# Side-chain changes in a minibinder for a DUF429 protein

A leucine on a short helix, flanked by another leucine and a proline, offered a water-repelling foothold in a site ringed by histidines and charged residues. It belonged to the target, a DUF429 domain-containing protein from Halobacteriales, and several strands of a 68-residue minibinder lay against it. All structures and binding outcomes described here were computed, not measured.

Target sequence: MTAAPDTAVAVGVDWGSNGWVTAVRDADGWDARLHPSLLPVWHAHRGAASVLVDIPIGLPERGRRACDVRAREVLGSQRRRVFLAPPHAALNAPTYAAAKRRVEARTDGSLTTQTWNVLPQVRDADVLLAEHPDAHGVVREAHPEVCFAGLGDGPIAPAKTDDEDVEARLDVLDRHGDAREAYERLVAERIDDPPAHGRRFRAGNRDDLLDAMGLAVTG

Starting binder sequence: SPDLTRPRIIRVTAPDGRELLAQITPQELRDPDVDDTVVLGVVDANHEVFYFRAEVLRGRATLLEELD

Predicted starting complex, target first:
Amino acid sequence: MTAAPDTAVAVGVDWGSNGWVTAVRDADGWDARLHPSLLPVWHAHRGAASVLVDIPIGLPERGRRACDVRAREVLGSQRRRVFLAPPHAALNAPTYAAAKRRVEARTDGSLTTQTWNVLPQVRDADVLLAEHPDAHGVVREAHPEVCFAGLGDGPIAPAKTDDEDVEARLDVLDRHGDAREAYERLVAERIDDPPAHGRRFRAGNRDDLLDAMGLAVTG
Amino acid sequence: SPDLTRPRIIRVTAPDGRELLAQITPQELRDPDVDDTVVLGVVDANHEVFYFRAEVLRGRATLLEELD
């Protein structure tokens, strides 16, 4: 028998423009990694209790998802951080104009360019789940800002500086573990000195790491 | 014919003969130091993850050097 994965383990996954940033905490501590696609993420963590991904999963044939509306309610003044996921027919449209028409035909609304720009990542998840039915119920959608709100005392207020934003999130995470020291170590080891497959990690991926850690704590 | 513009999961064989699965996407990561190649995360039947530099053409991938 292979070592059984810790079923309490949750994995957080965020899209970092250069790839999928993962964060996981197990008995040995925190780890993080950059993956080019969701396929290796699923296979590496298929025994986890959950793999929480910051991307829409489960698109409707028509209308809007209630979960998107509820997430906006939780975020209040920051509700614009949650996009309304489009109907599935928009996913494989060849152009923004075509995708927009498909959304307008199936909903009372339209498609923003912000949502359009996320569709390639939505497609990656859609393909993974179609090819790996075992991932259903384990690979699930979650929104980092909603997760931080639940882990702390409500939505985190926008800070005046990036350092203040990082500190506020680390303060929330530290209520639930040893996040601050792990974050600093992982920045040094994965972002400042990336492995060969992750040479695209950049200082900007620090936000993605924090988001992935927030998702992992929430799981 | 498969739709070559959407992501898909394919079988690939490494130079050393390992049989692997790869996910091909239109927005594959490119290594800025090596033109015309991308980085793929691939998996074997035992769920082990490996990384390769690869050339992707017409929905097929040719695995080149393995990366750490």

Each variant was made by substituting binder residues in the running best, initially the starting design, and was compared with it.

1. Val49→Glu put a charge on the binder's fourth strand, where valine had rested against the target's Pro40 and Ala44. Predicted affinity was lower. The glutamate formed a salt bridge with target Arg33 but left the helix, and binder Tyr51 and Asp68 also lost contacts. The ion pair apparently could not repay the lost nonpolar packing.

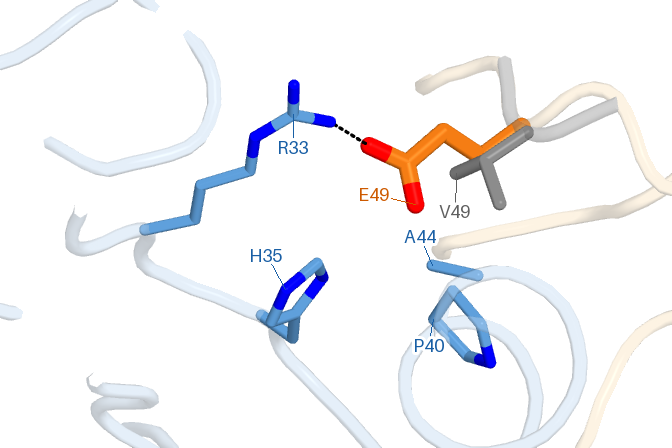
Val49→Glu, with the old side chain in gray, the new one in orange, and target Arg33, His35, Pro40 and Ala44 in blue. Only one of the repeated predictions is pictured each time, with dashes for its possible hydrogen bonds; only those that persist from model to model count as bonds in the text.

2. His47→Glu, on the same strand, replaced a ring that touched and hydrogen-bonded to target His43 and Arg46. The modelled interaction got weaker. Glutamate still touched both and made a salt bridge with Arg46, but the histidine's hydrogen bonds were gone and binder Val43 slipped off target Pro40. Those losses probably outweighed the charge pairing.

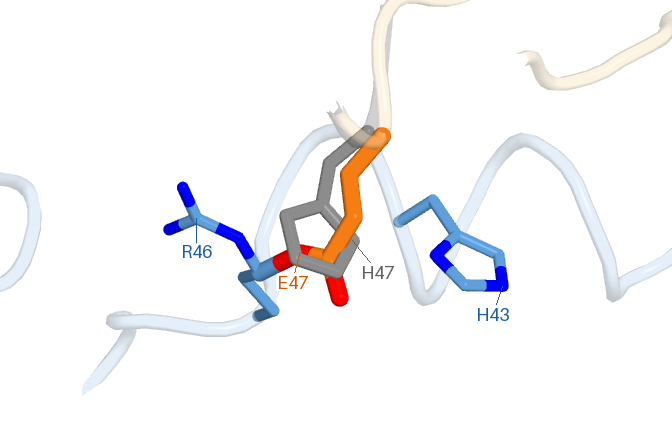
His47→Glu beside target His43 and Arg46.

3. Gly41→Phe added a large ring to the third strand, where glycine had only grazed target Pro36, Ser37 and Pro40. This was predicted to diminish binding sharply. The binder could not be placed reliably, so there were no new contacts to interpret. Possibly the strand lay too close to the target to admit a ring.

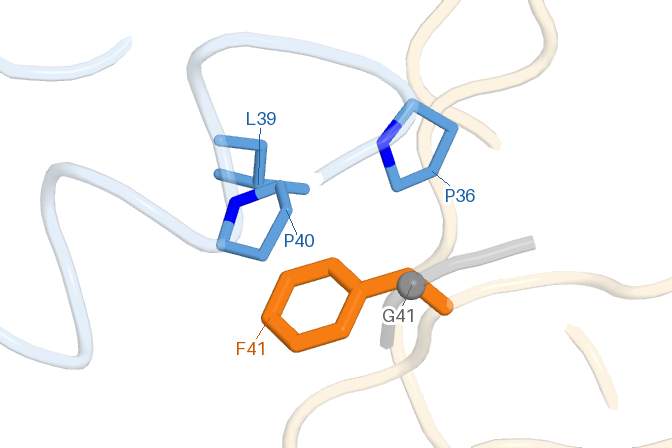
Gly41→Phe with target Pro36, Leu39 and Pro40.

4. Asp68→Trp changed the binder's last residue, whose backbone had hydrogen-bonded to target His197. The variant was inferior by the score. The backbone now bonded to target Ala196 instead, and binder Val39 lost its contact with His197, suggesting that the bulky residue shifted the fit against this target loop.

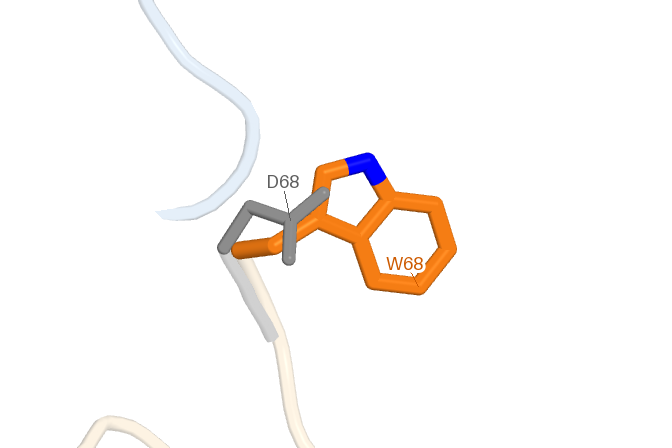
Asp68→Trp, with no target residue near enough to be drawn.

5. Ala22→Ser and Asp68→Gln came together, altering a second-strand alanine that brushed target Leu39 and the terminal aspartate bonded to target His197. Predicted affinity was much lower. Serine still brushed Leu39, glutamine kept only the backbone-to-backbone bond with His197, and binder Arg6 gained a contact with target Asn92. These small changes did not explain so large a drop, and neither substitution could be blamed alone.

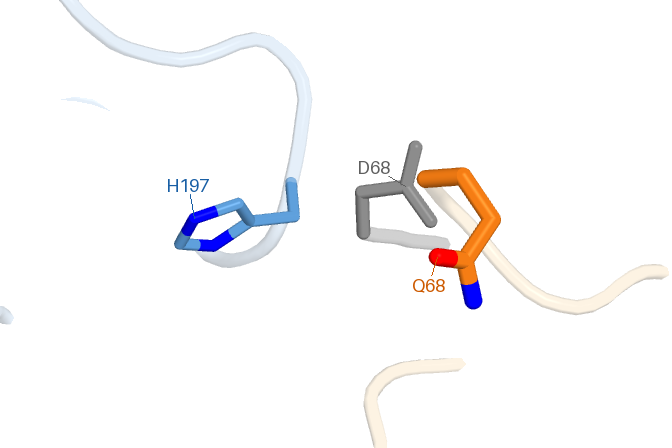
Asp68→Gln next to target His197.

6. Pro26→Ser changed a loop residue that had no lasting contact with the target. It was predicted to boost binding, and the variant became the running best. Serine nestled against target Pro120 and hydrogen-bonded to its backbone, as well as to Arg123 and Asp124 on the same helix. The serine's own backbone also bonded to Asp124. Proline has neither a hydroxyl nor a backbone NH, so gaining these donors was the likely benefit.

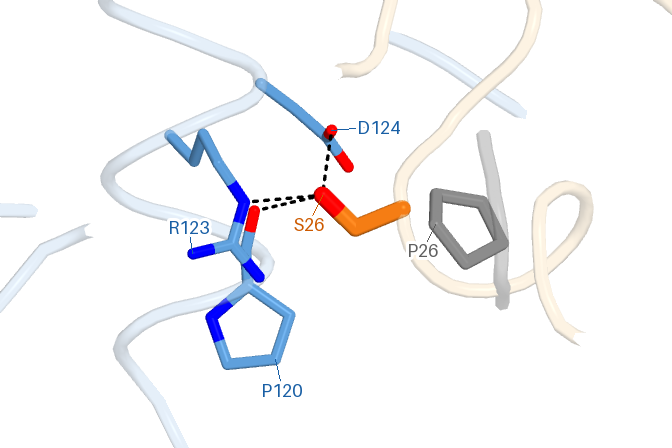
Pro26→Ser with target Pro120, Arg123 and Asp124.

7. Ile24→Leu exchanged isomers at a second-strand position with no stable target contact. The modelled interaction got stronger, and Leu24 joined Ser26 in the running best. Leucine did not engage the target either, so the contacts offered no explanation, though an effect on the binder's own packing was possible.

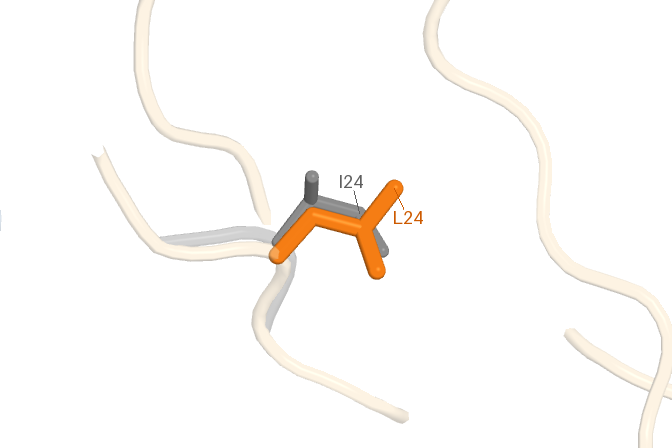
Ile24→Leu, with no target residue within drawing range.

8. Glu28→Asp shortened a loop side chain, while Asp36→Lys reversed a charge on the third strand; neither original residue had consistently touched the target. The pair was superior by the score, and both were carried forward. The new residues made no lasting target contact either. Altered overall charge or loop shape might have helped, but the two effects could not be separated.

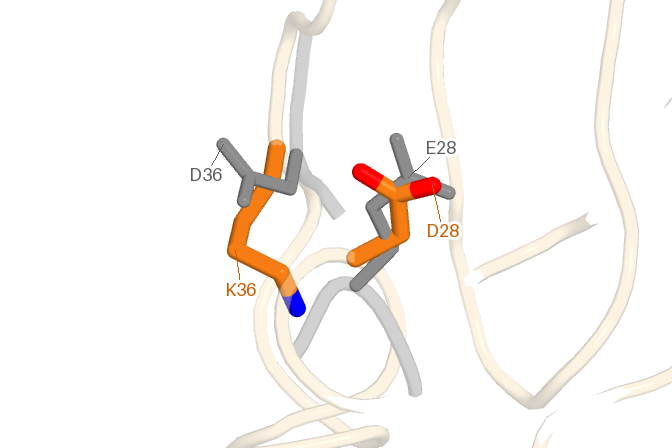
Glu28→Asp and Asp36→Lys, with no target residue close enough to appear.

9. Gly41→Asn was paired with His47→Asn. The glycine had skimmed target Pro36, Ser37, Leu39 and Pro40, while the histidine had bonded to target His43 and leaned on Arg46. Together they were predicted to weaken binding. Asn41 gained hydrogen bonds to target His35 and Ser37, and Asn47 kept His43 but lost Arg46. Binder Val43 and Tyr51 lost packing against target Leu39 and His35, respectively. The new bonds may have come at their neighbours' expense, although neither substitution was tested alone.

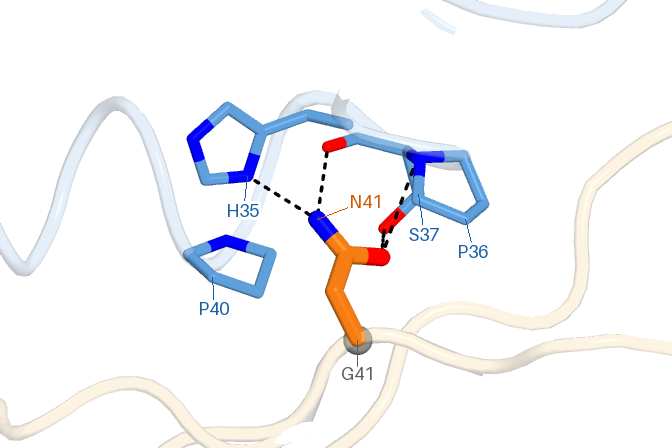
Gly41→Asn among target His35, Pro36, Ser37 and Pro40.

10. Gln27→Leu and Val49→Ile replaced a loop glutamine that grazed target Trp15, Ser17 and Asn18, and a valine resting on target Pro40. Predicted affinity was about the same, and the running best stood. Leucine only brushed Asn18, while isoleucine reached target Ala44 as well as Pro40, and binder Tyr51 lost its packing on target His35. Position 49 seemed to accept a larger nonpolar residue more readily than glutamate.

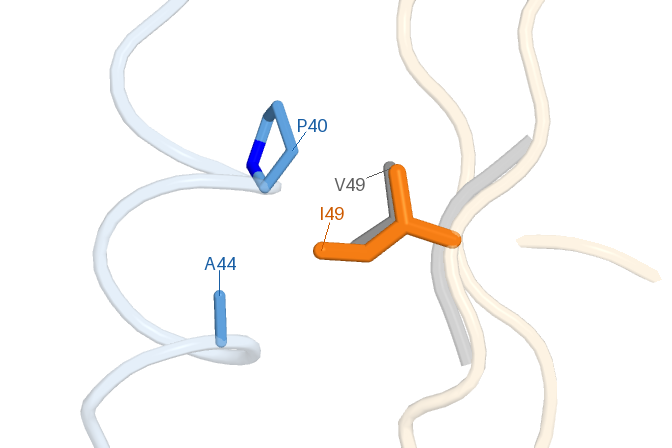
Val49→Ile against target Pro40 and Ala44.

11. Leu21→Ile moved a side-chain branch on the second strand, where leucine had made glancing contact with target Leu39. The modelled interaction hardly changed, so the substitution was not kept. Isoleucine settled against Leu39 and binder Arg6 hydrogen-bonded to target Asn92, but binder Gln23 lost its bond to the Leu39 backbone. Gains and losses plausibly cancelled.

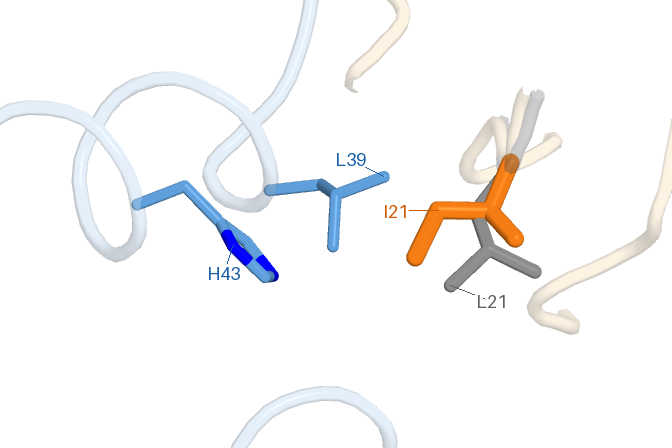
Leu21→Ile near target Leu39 and His43.

12. Gln23→His replaced a second-strand residue that lay against target Ser37 and Leu39 and hydrogen-bonded to the backbones of Leu39 and Asp124. The variant was level by the score and was set aside. Histidine touched all three without those bonds; binder Arg6 gained a bond to target Asn92, while binder Ser26 lost its bond to target Arg123. Ring packing may have compensated for the missing amide.

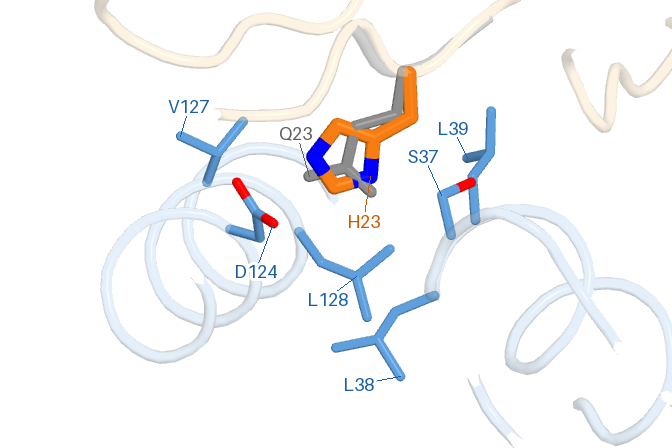
Gln23→His with target Ser37, Leu39, Asp124 and their neighbours.

13. Val39→Asp introduced an acid on the third strand, where valine had touched target Pro36 and His197. Predicted binding held roughly steady, leaving the running best in place. Aspartate formed a salt bridge with target Arg199, while binder Leu67 came away from target Ala196 and His197. This looked like an even trade of packing for charge pairing.

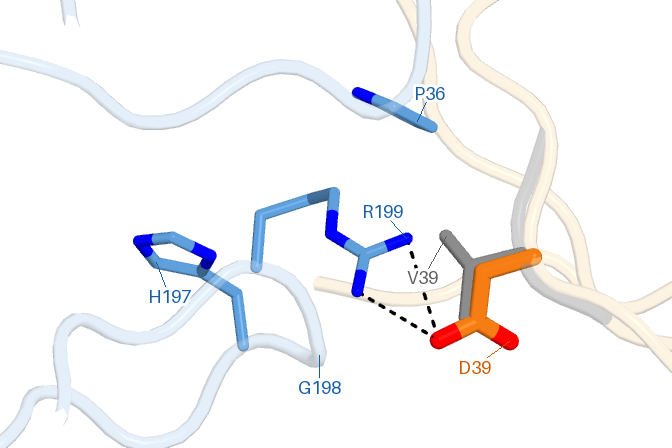
Val39→Asp with target Pro36, His197, Gly198 and Arg199.

14. Gln23→Met and Ser26→Pro replaced the glutamine bonded to the target backbone at Leu39 and Asp124, and the serine bonded to target Pro120, Arg123 and Asp124. The combination was predicted to diminish binding. Methionine packed against target Ser37, Leu39 and Leu128, but proline scarcely reached Asp124, and binder Thr25 lost it too. Binder Arg6 and Val49 gained contacts. Given variant 6, losing serine probably contributed, while methionine's share remained unknown.

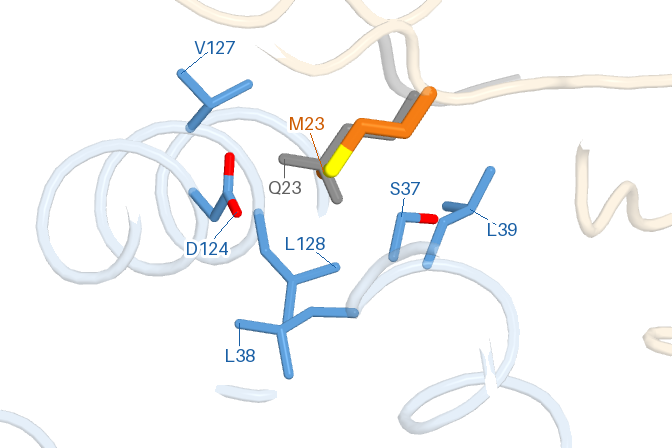
Gln23→Met with target Ser37, Leu39, Asp124, Leu128 and nearby residues.

15. Ser26→Thr added a methyl group to the loop residue bonded to target Pro120, Arg123 and Asp124. Predicted affinity was essentially unchanged, and serine stayed. Threonine preserved the bonds to Pro120 and Asp124 but not Arg123, suggesting that the arginine bond was dispensable.

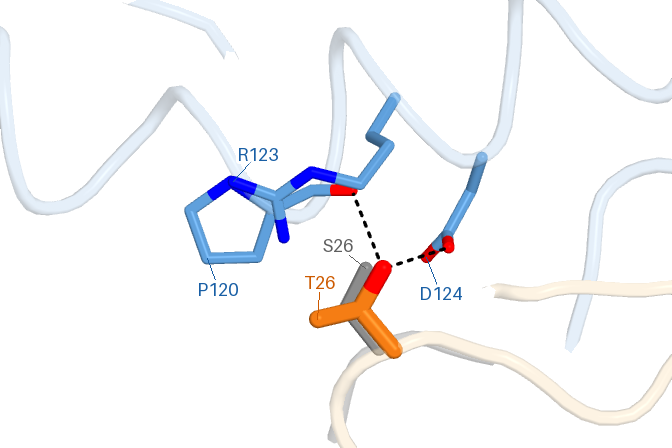
Ser26→Thr beside target Pro120, Arg123 and Asp124.

16. Gly41→Tyr placed a hydroxyl-bearing ring where glycine had lightly met target Pro36, Ser37, Leu39 and Pro40. The modelled interaction got far weaker. Tyrosine pressed against target His35, Pro36, Pro40 and Arg199 and bonded to the Arg199 backbone, but binder Tyr51 lost its hold on His35, and binder Val39 left target His197. Crowding was the likely cause, consistent with the phenylalanine and asparagine variants.

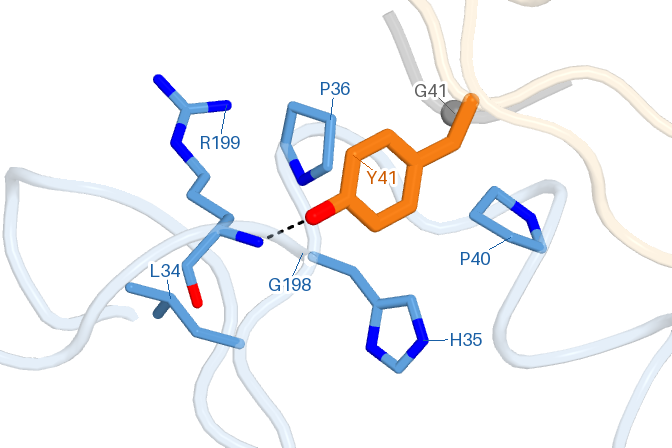
Gly41→Tyr among target Leu34, His35, Pro36, Pro40, Gly198 and Arg199.

The overall best was variant 8, carrying Ile24→Leu, Pro26→Ser, Glu28→Asp and Asp36→Lys. Its predicted affinity was far higher than the starting design's, and its interface was modelled with confidence.

Final binder sequence: SPDLTRPRIIRVTAPDGRELLAQLTSQDLRDPDVDKTVVLGVVDANHEVFYFRAEVLRGRATLLEELD

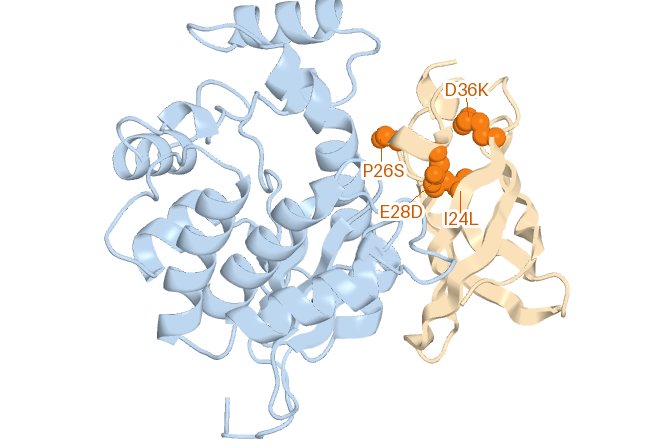
The final complex, with the target in pale blue, the binder in pale orange, and side chains that differ from the start as orange spheres.

For this target, the predictions favored a small hydroxyl residue, serine or threonine, at binder position 26, bonding to target Pro120 and Asp124. They also favored glycine at binder position 41, close to target Pro36 and Pro40. Around it, binder His47 engaged target His43 and Arg46, binder Val43 covered target Leu39, and binder Tyr51 bonded to target His35, while the binder's terminal Leu67 and Asp68 met target His197. Of these, Val43, Tyr51 and Leu67 were never varied. Binder position 49 suited valine and apparently isoleucine, position 23 accepted glutamine or histidine, and position 39 took valine or aspartate. Leu24 and the Asp28 and Lys36 pair in the binder were favored without steady target contacts.

The predictions argued against aromatic rings at binder position 41, proline at 26, glutamate at 47 or 49, and tryptophan at 68. New salt bridges and extra packing brought no predicted gain when they displaced contacts already in place.